# Designing a minibinder against a Pedobacter DUF2059 protein

A lone cysteine sits among the methionines and other greasy side chains of this helical site. The target is a DUF2059 domain-containing protein from an unclassified Pedobacter, and the binder is a 72-residue, two-helix design.

Target: MLKRTILSLVFIAIAFSDSYAQSKKESIKELFHLMQTDSLMDKTFSAILPSIKQSMEAQAPNAAAREKSTQAFTTVMTIAKDICKRMINEDMVDIYDRNFSEDEIREFTAFYRTPAGQKMLQVLPEIQKEIMTLMMQKYMPEMQTRIKAEMEKIQPAAPEAPAKPAAPTQKNPLNSGRKK

Starting binder: SDSMIKSAVKIGLTAQKVKRAGNRLADLLNRDYADEGVTEQEIEDAARDFLLNTVALIANVLEAQAKAPRDL

This is the structural model for those sequences.
Amino acid sequence: MLKRTILSLVFIAIAFSDSYAQSKKESIKELFHLMQTDSLMDKTFSAILPSIKQSMEAQAPNAAAREKSTQAFTTVMTIAKDICKRMINEDMVDIYDRNFSEDEIREFTAFYRTPAGQKMLQVLPEIQKEIMTLMMQKYMPEMQTRIKAEMEKIQPAAPEAPAKPAAPTQKNPLNSGRKK
Amino acid sequence: SDSMIKSAVKIGLTAQKVKRAGNRLADLLNRDYADEGVTEQEIEDAARDFLLNTVALIANVLEAQAKAPRDL
Repeated sequence: MLKRTILSLVFIAIAFSDSYAQSKKESIKELFHLMQTDSLMDKTFSAILPSIKQSMEAQAPNAAAREKSTQAFTTVMTIAKDICKRMINEDMVDIYDRNFSEDEIREFTAFYRTPAGQKMLQVLPEIQKEIMTLMMQKYMPEMQTRIKAEMEKIQPAAPEAPAKPAAPTQKNPLNSGRKK
Repeated sequence: SDSMIKSAVKIGLTAQKVKRAGNRLADLLNRDYADEGVTEQEIEDAARDFLLNTVALIANVLEAQAKAPRDL
């Protein structure tokens, strides 16, 4: 009885200490796992890299150059991915630790544990693309048109046009080298 | 929301910079292997530009995800 009680208390104290010692940084790392940060990086690269590789392969002067230039580009890409992974797993954790309270980290974590939070992660990249498309195709042309119209109200754009050549002779008989 | 629009524009503009920098790097690498007078400095500059814009793009995407709970 007493030996088992002492061992149970020691085991409970060790387990409680371990649970009590969980750091804010470990909570932030769990948040980033819920946010699918690795998948996010892969999605971002997948949206950009295929067009670059396709162009590079099409422009290569021969098969040997294509193989070598592709290998060199892949090396640069591997370095970029490694740096981004280290930034996410180390530096962003430190940044969140300094900029958010533990309560705020819990709030973010609770959001991303919901089905709506998980759906937001899945659809957010598409929402961002749709917004950019609207900006470039719908609103930038309208903005350019409205800015031009407003500038014309402030500074009339029309230069003085000379009288059309159809009004000829009034130019003047009196222009014999002088003036008035 | 205003914040969501700003994030989308930043991401879109940075993605365009990554594409331009990547295409520039790819062009230089093809020309270098074809011995068309590309310097090491040009390749290094293009790789650095590509890397910096790629890091910026990832940072902007992470920032947008961090803001999403508050933008709702």

All structures and binding effects here are computed, and none has been tested experimentally. Each round mutates the binder and compares it with the best design so far. Mutations are dropped unless I say they stay.

## Round 1: M4A/V55F

Binder M4 rests on target I131, and V55 on target M87. Flag on M4A/V55F: predicted affinity loss. F55 adds target I83 and C84, but A4 has no steady partner and neighboring A8 loses target Q128. A loosened first helix may outweigh the ring's extra packing.

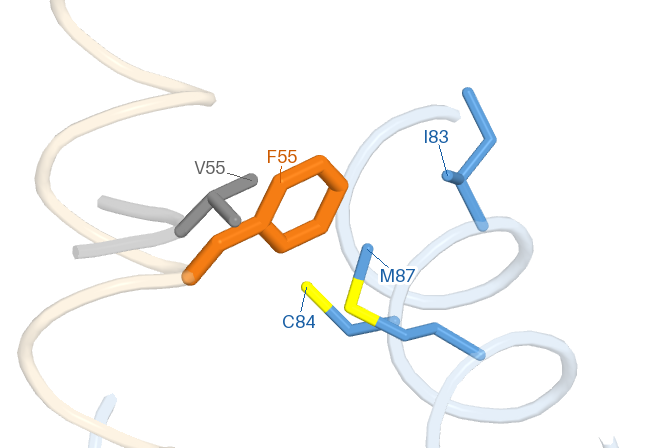
V55F beside target I83, C84 and M87, with the old side chain gray, the new one orange and target residues blue. Only one of the repeated predictions is pictured each time, with dashes for its possible hydrogen bonds; the text follows the consensus of the predictions, so the two can differ.

## Round 2: V55W/Q65V

Binder V55 touches target M87, while Q65 lies against target L40 and L121 and makes a backbone hydrogen bond with Y112. The V55W/Q65V form is predicted to grip much less tightly. No reliable pose emerges, so crowding by tryptophan and valine's shorter reach are only guesses.

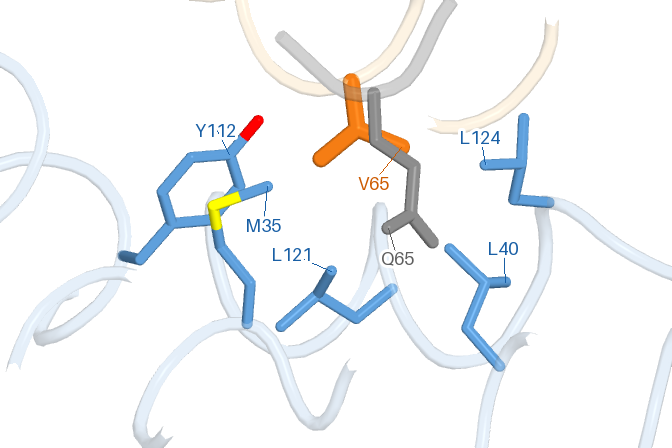
Q65V with target M35, L40, Y112, L121 and L124.

## Round 3: A8E/A26V

Binder A8 sits against target Q128 and I131, and A26 against target M56. The way I see it, A8E/A26V is a predicted loss for binding. E8 keeps only I131. V26 adds target F73, but binder N30 loses its hydrogen bond to the M56 backbone, perhaps displaced by the bulk.

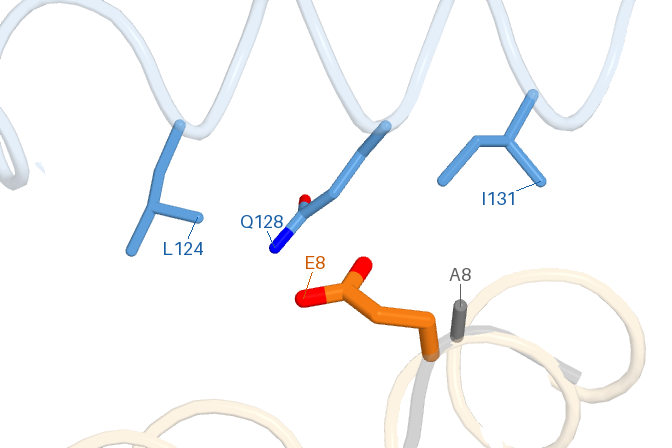
A8E with target L124, Q128 and I131.

## Round 4: F50Y/A59T

Binder F50 contacts target V76 and M77, while A59 has no regular partner. Flag on F50Y/A59T: modeled affinity falls. Y50 trades V76 for target F45 and A80, and T59 reaches target M87. A hydroxyl may be costly in such oily surroundings.

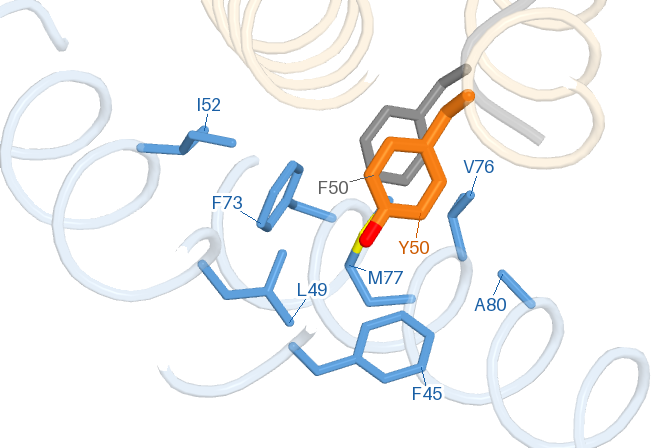
F50Y among target F45, V76, M77 and A80.

## Round 5: K19Q/R70E

Binder K19 leans on target I48, while R70 forms a salt bridge with target E104 and touches F108. The K19Q/R70E form has a weaker predicted grip. Q19 hydrogen-bonds to target S51 and meets I52, but E70 disengages, possibly repelled by E104.

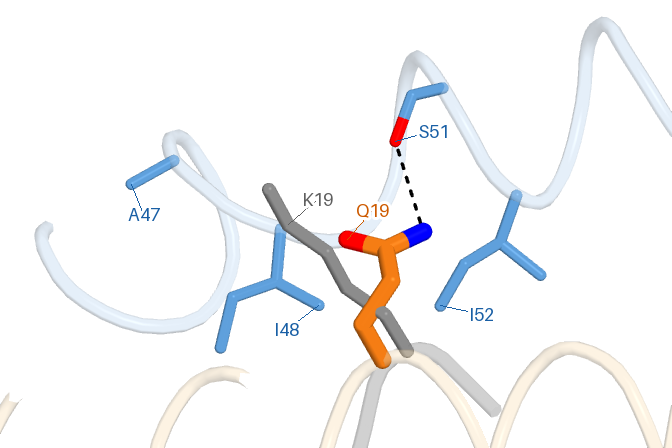
K19Q with target I48, S51 and I52.

## Round 6: F50Y/L62I

Binder F50 lies on target V76 and M77, and L62 spans target T37, L40, I88 and M92. I read F50Y/L62I as a large predicted loss. Y50 adds target F73, but I62 retains only I88. Branching near the backbone may fit poorly here, though the tyrosine could share the blame.

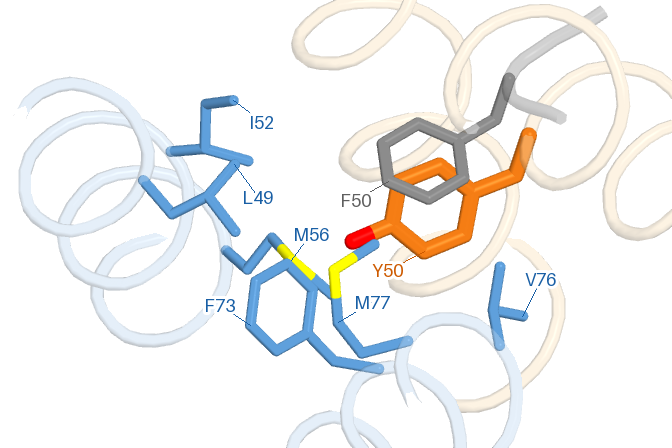
F50Y with target F73, V76 and M77.

## Round 7: I11L/V55I

Binder I11 grazes target Q128, and V55 meets target M87. Flag on I11L/V55I: lower computed affinity. L11 settles against Q128 and I55 keeps M87, but binder I58 loses target T44. The extra bulk at 55 may nudge the second helix.

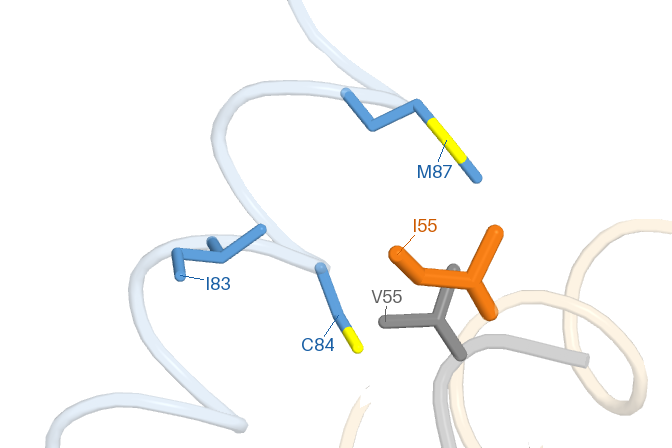
V55I beside target I83, C84 and M87.

## Round 8: M4Q/R70I

Binder M4 covers target I131, and R70 engages target E104 and F108. The M4Q/R70I form is expected to hold less tightly. I70 keeps F108 without the salt bridge, and Q4 only brushes I131. Polar glutamine is plausibly a poor partner for isoleucine.

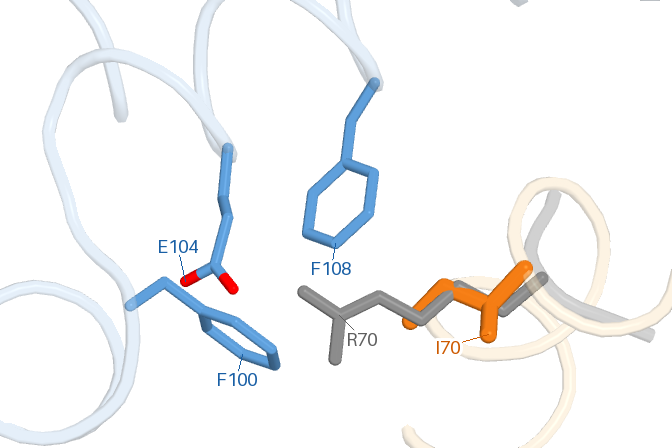
R70I with target F100, E104 and F108.

## Round 9: A8L/I58V

Binder A8 touches target Q128 and I131, and I58 nestles against target M41, T44 and C84. To me, A8L/I58V is a non-event for predicted binding. L8 adds target L124, while V58 keeps C84 and otherwise switches to target L40, M87 and I88. Both swaps may be tolerated, or they may cancel.

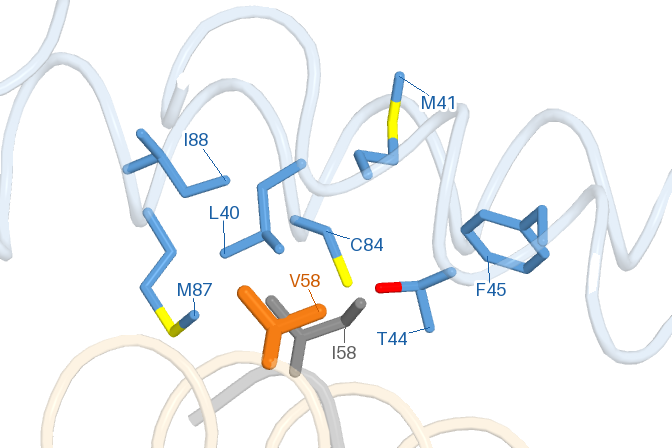
I58V among target L40, M41, T44, C84, M87 and I88.

## Round 10: A15K/R70S

Binder A15 hardly reaches target I48, while R70 pairs with target E104 and rests on F108. Flag on A15K/R70S: predicted affinity gain, and both mutations stay. K15 packs against I48, presumably through its hydrocarbon stem, and binder F50 and I58 pick up target L49 and F45, respectively. S70 has no lasting contact, so the salt bridge looks dispensable.

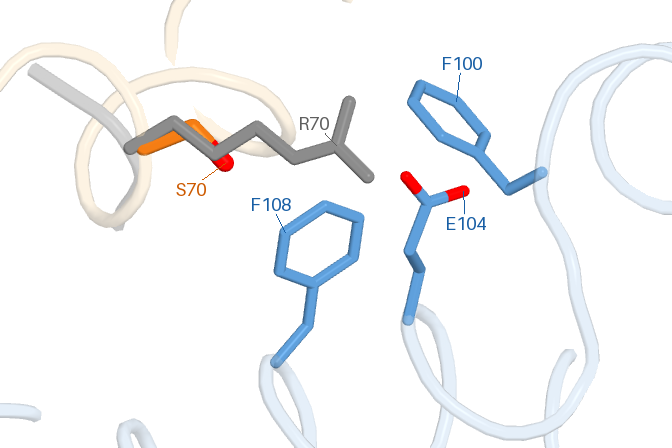
R70S with target F100, E104 and F108.

## Round 11: V9A/K15A

Binder V9 skims target M132 and M135, and K15 lies on target I48. The V9A/K15A form grips far less tightly in the model. A9 loses contact, A15 meets M132 instead of I48, and the new L49 and F45 contacts vanish. That suggests lysine helps, although V9A confounds the test.

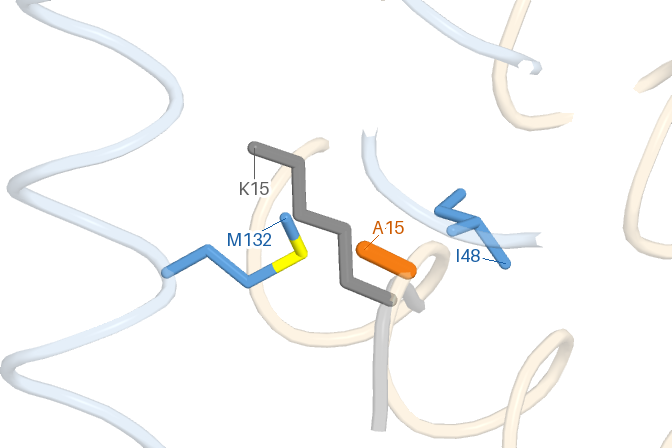
K15A with target I48 and M132.

## Round 12: F50E/L72A

Binder F50 now touches target L49 and V76, and L72, in the tail, touches target M120. My reading of F50E/L72A is a predicted loss. E50 contacts only target M77, and A72 shifts to target F111. Putting a charge in a hydrophobic patch is the likelier cost.

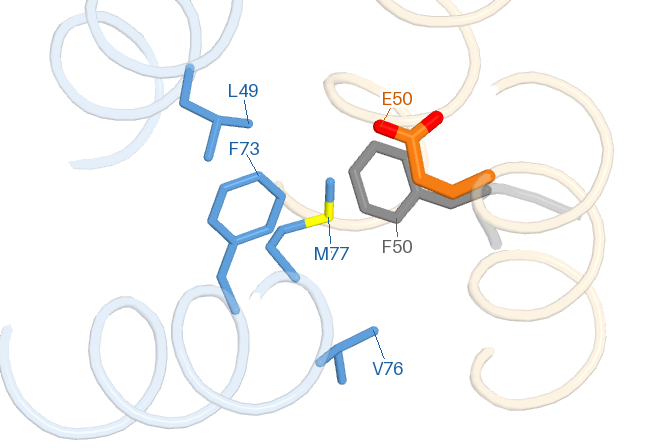
F50E among target L49, F73, V76 and M77.

## Round 13: L51A/L62A

Binder L51 contacts target V76, I79 and A80, and L62 contacts target T37 and I88. Flag on L51A/L62A: higher predicted affinity, so both are carried forward. The alanines make only glancing contact, but binder V18 and K19 gain target I52, and N23 hydrogen-bonds to target S55. Removing bulk may let the helices reseat.

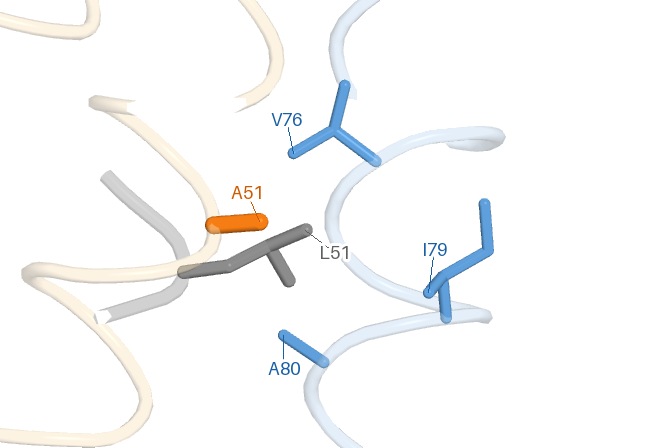
L51A with target V76, I79 and A80.

## Round 14: G22M/F50V

Binder G22 just brushes target M56, while F50 now sits among target I52, M56, F73, V76 and M77. The G22M/F50V form has a looser modeled grip. M22 reaches target F45, I48, L49, I52 and M77, while V50 keeps only M77. The pose shifts, and binder K15 loses I48. Methionine apparently cannot make up for the missing ring.

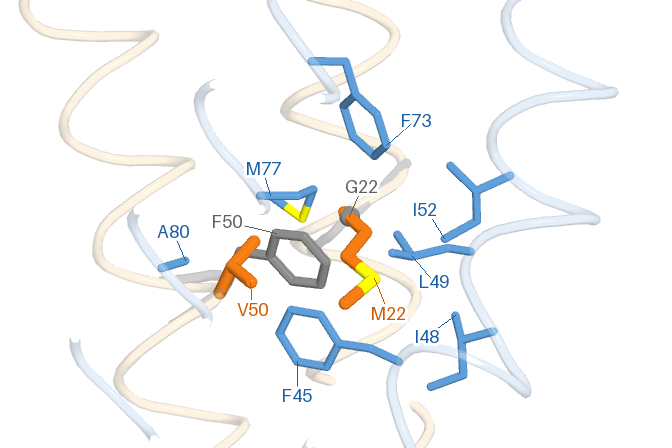
G22M/F50V near target F45, I48, I52 and M77, with the old binder laid onto the new pose.

## Round 15: A8E/L29M

Binder A8 meets target Q128 and I131, and L29 lightly touches target K68, S69 and A72. As I see it, A8E/L29M is a large predicted loss. E8 keeps both partners, M29 packs on K68 and A72, and binder L57 loses target I48. The contacts don't explain a drop this big.

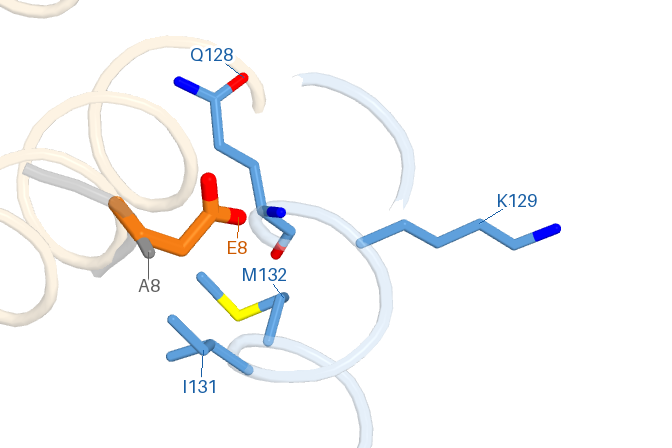
A8E with target Q128, K129, I131 and M132.

## Round 16: L13M/L57I

Binder L13 rests on target M132, and L57 on target T44 and I48. Flag on L13M/L57I: steep predicted affinity loss. M13 scarcely touches M132, and I57 only grazes T44. Leucine's shape seems to matter at one or both positions, since the replacements are also hydrophobic.

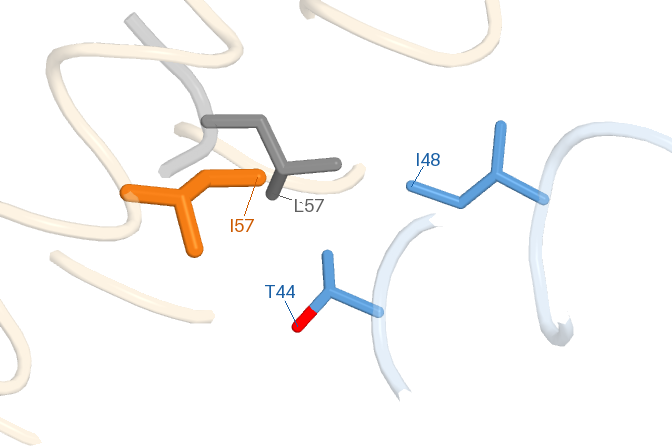
L57I beside target T44 and I48.

## Round 17: V9I/A62L

Binder V9 skims target M132 and M135, and A62 skims target L40. The V9I/A62L form is predicted to grip more tightly, and both mutations stay. I9 remains peripheral, while L62 regains target T37 and I88. That restored packing is the likelier source, hinting that round 13 owed more to L51A, though neither is isolated.

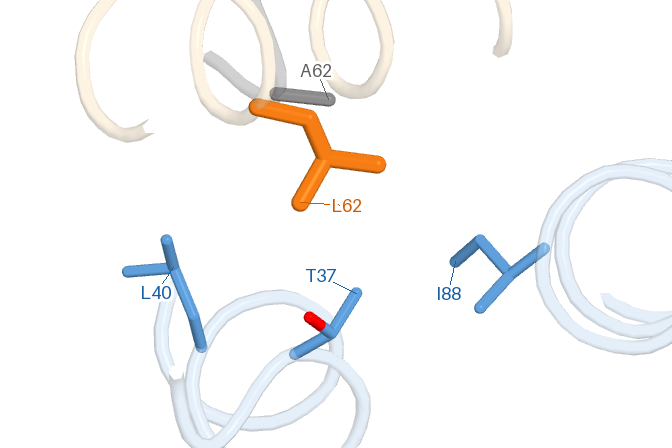
A62L with target T37, L40 and I88.

## What this target wants

The best design overall comes from round 17. It carries V9I/A15K/L51A/R70S and has far better predicted binding than the start, with a confidently modeled interface.

Final binder: SDSMIKSAIKIGLTKQKVKRAGNRLADLLNRDYADEGVTEQEIEDAARDFALNTVALIANVLEAQAKAPSDL

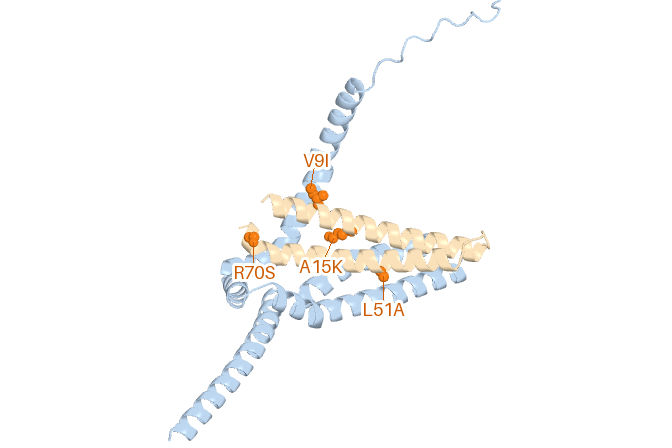
The final complex, with the target pale blue, the binder pale orange and side chains that differ from the start as orange spheres.

The predictions favor a well-fitted hydrophobic face on the binder's second helix. Keep phenylalanine at 50 for the patch around target F73, V76 and M77, valine at 55 and isoleucine at 58 around target C84, and leucine at 57 and 62. A small side chain suits 51. Further along, binder Q65 hydrogen-bonds with target M35 and Y112, while P69 and L72 cover target F111.

On the first helix, the models favor nonpolar residues at 4 and 8 facing target I127 and I131, and lysines at 15 and 19 lying across target I48. Binder N23 and N30 supply hydrogen bonds around target S55 and Q59.

Since all mutations come in pairs, the warnings are tentative. The predictions disfavor glutamate at 8, tyrosine, glutamate or valine at 50, anything bulkier than valine at 55, and isoleucine at 57 or 62. The salt bridge to target E104 appears optional.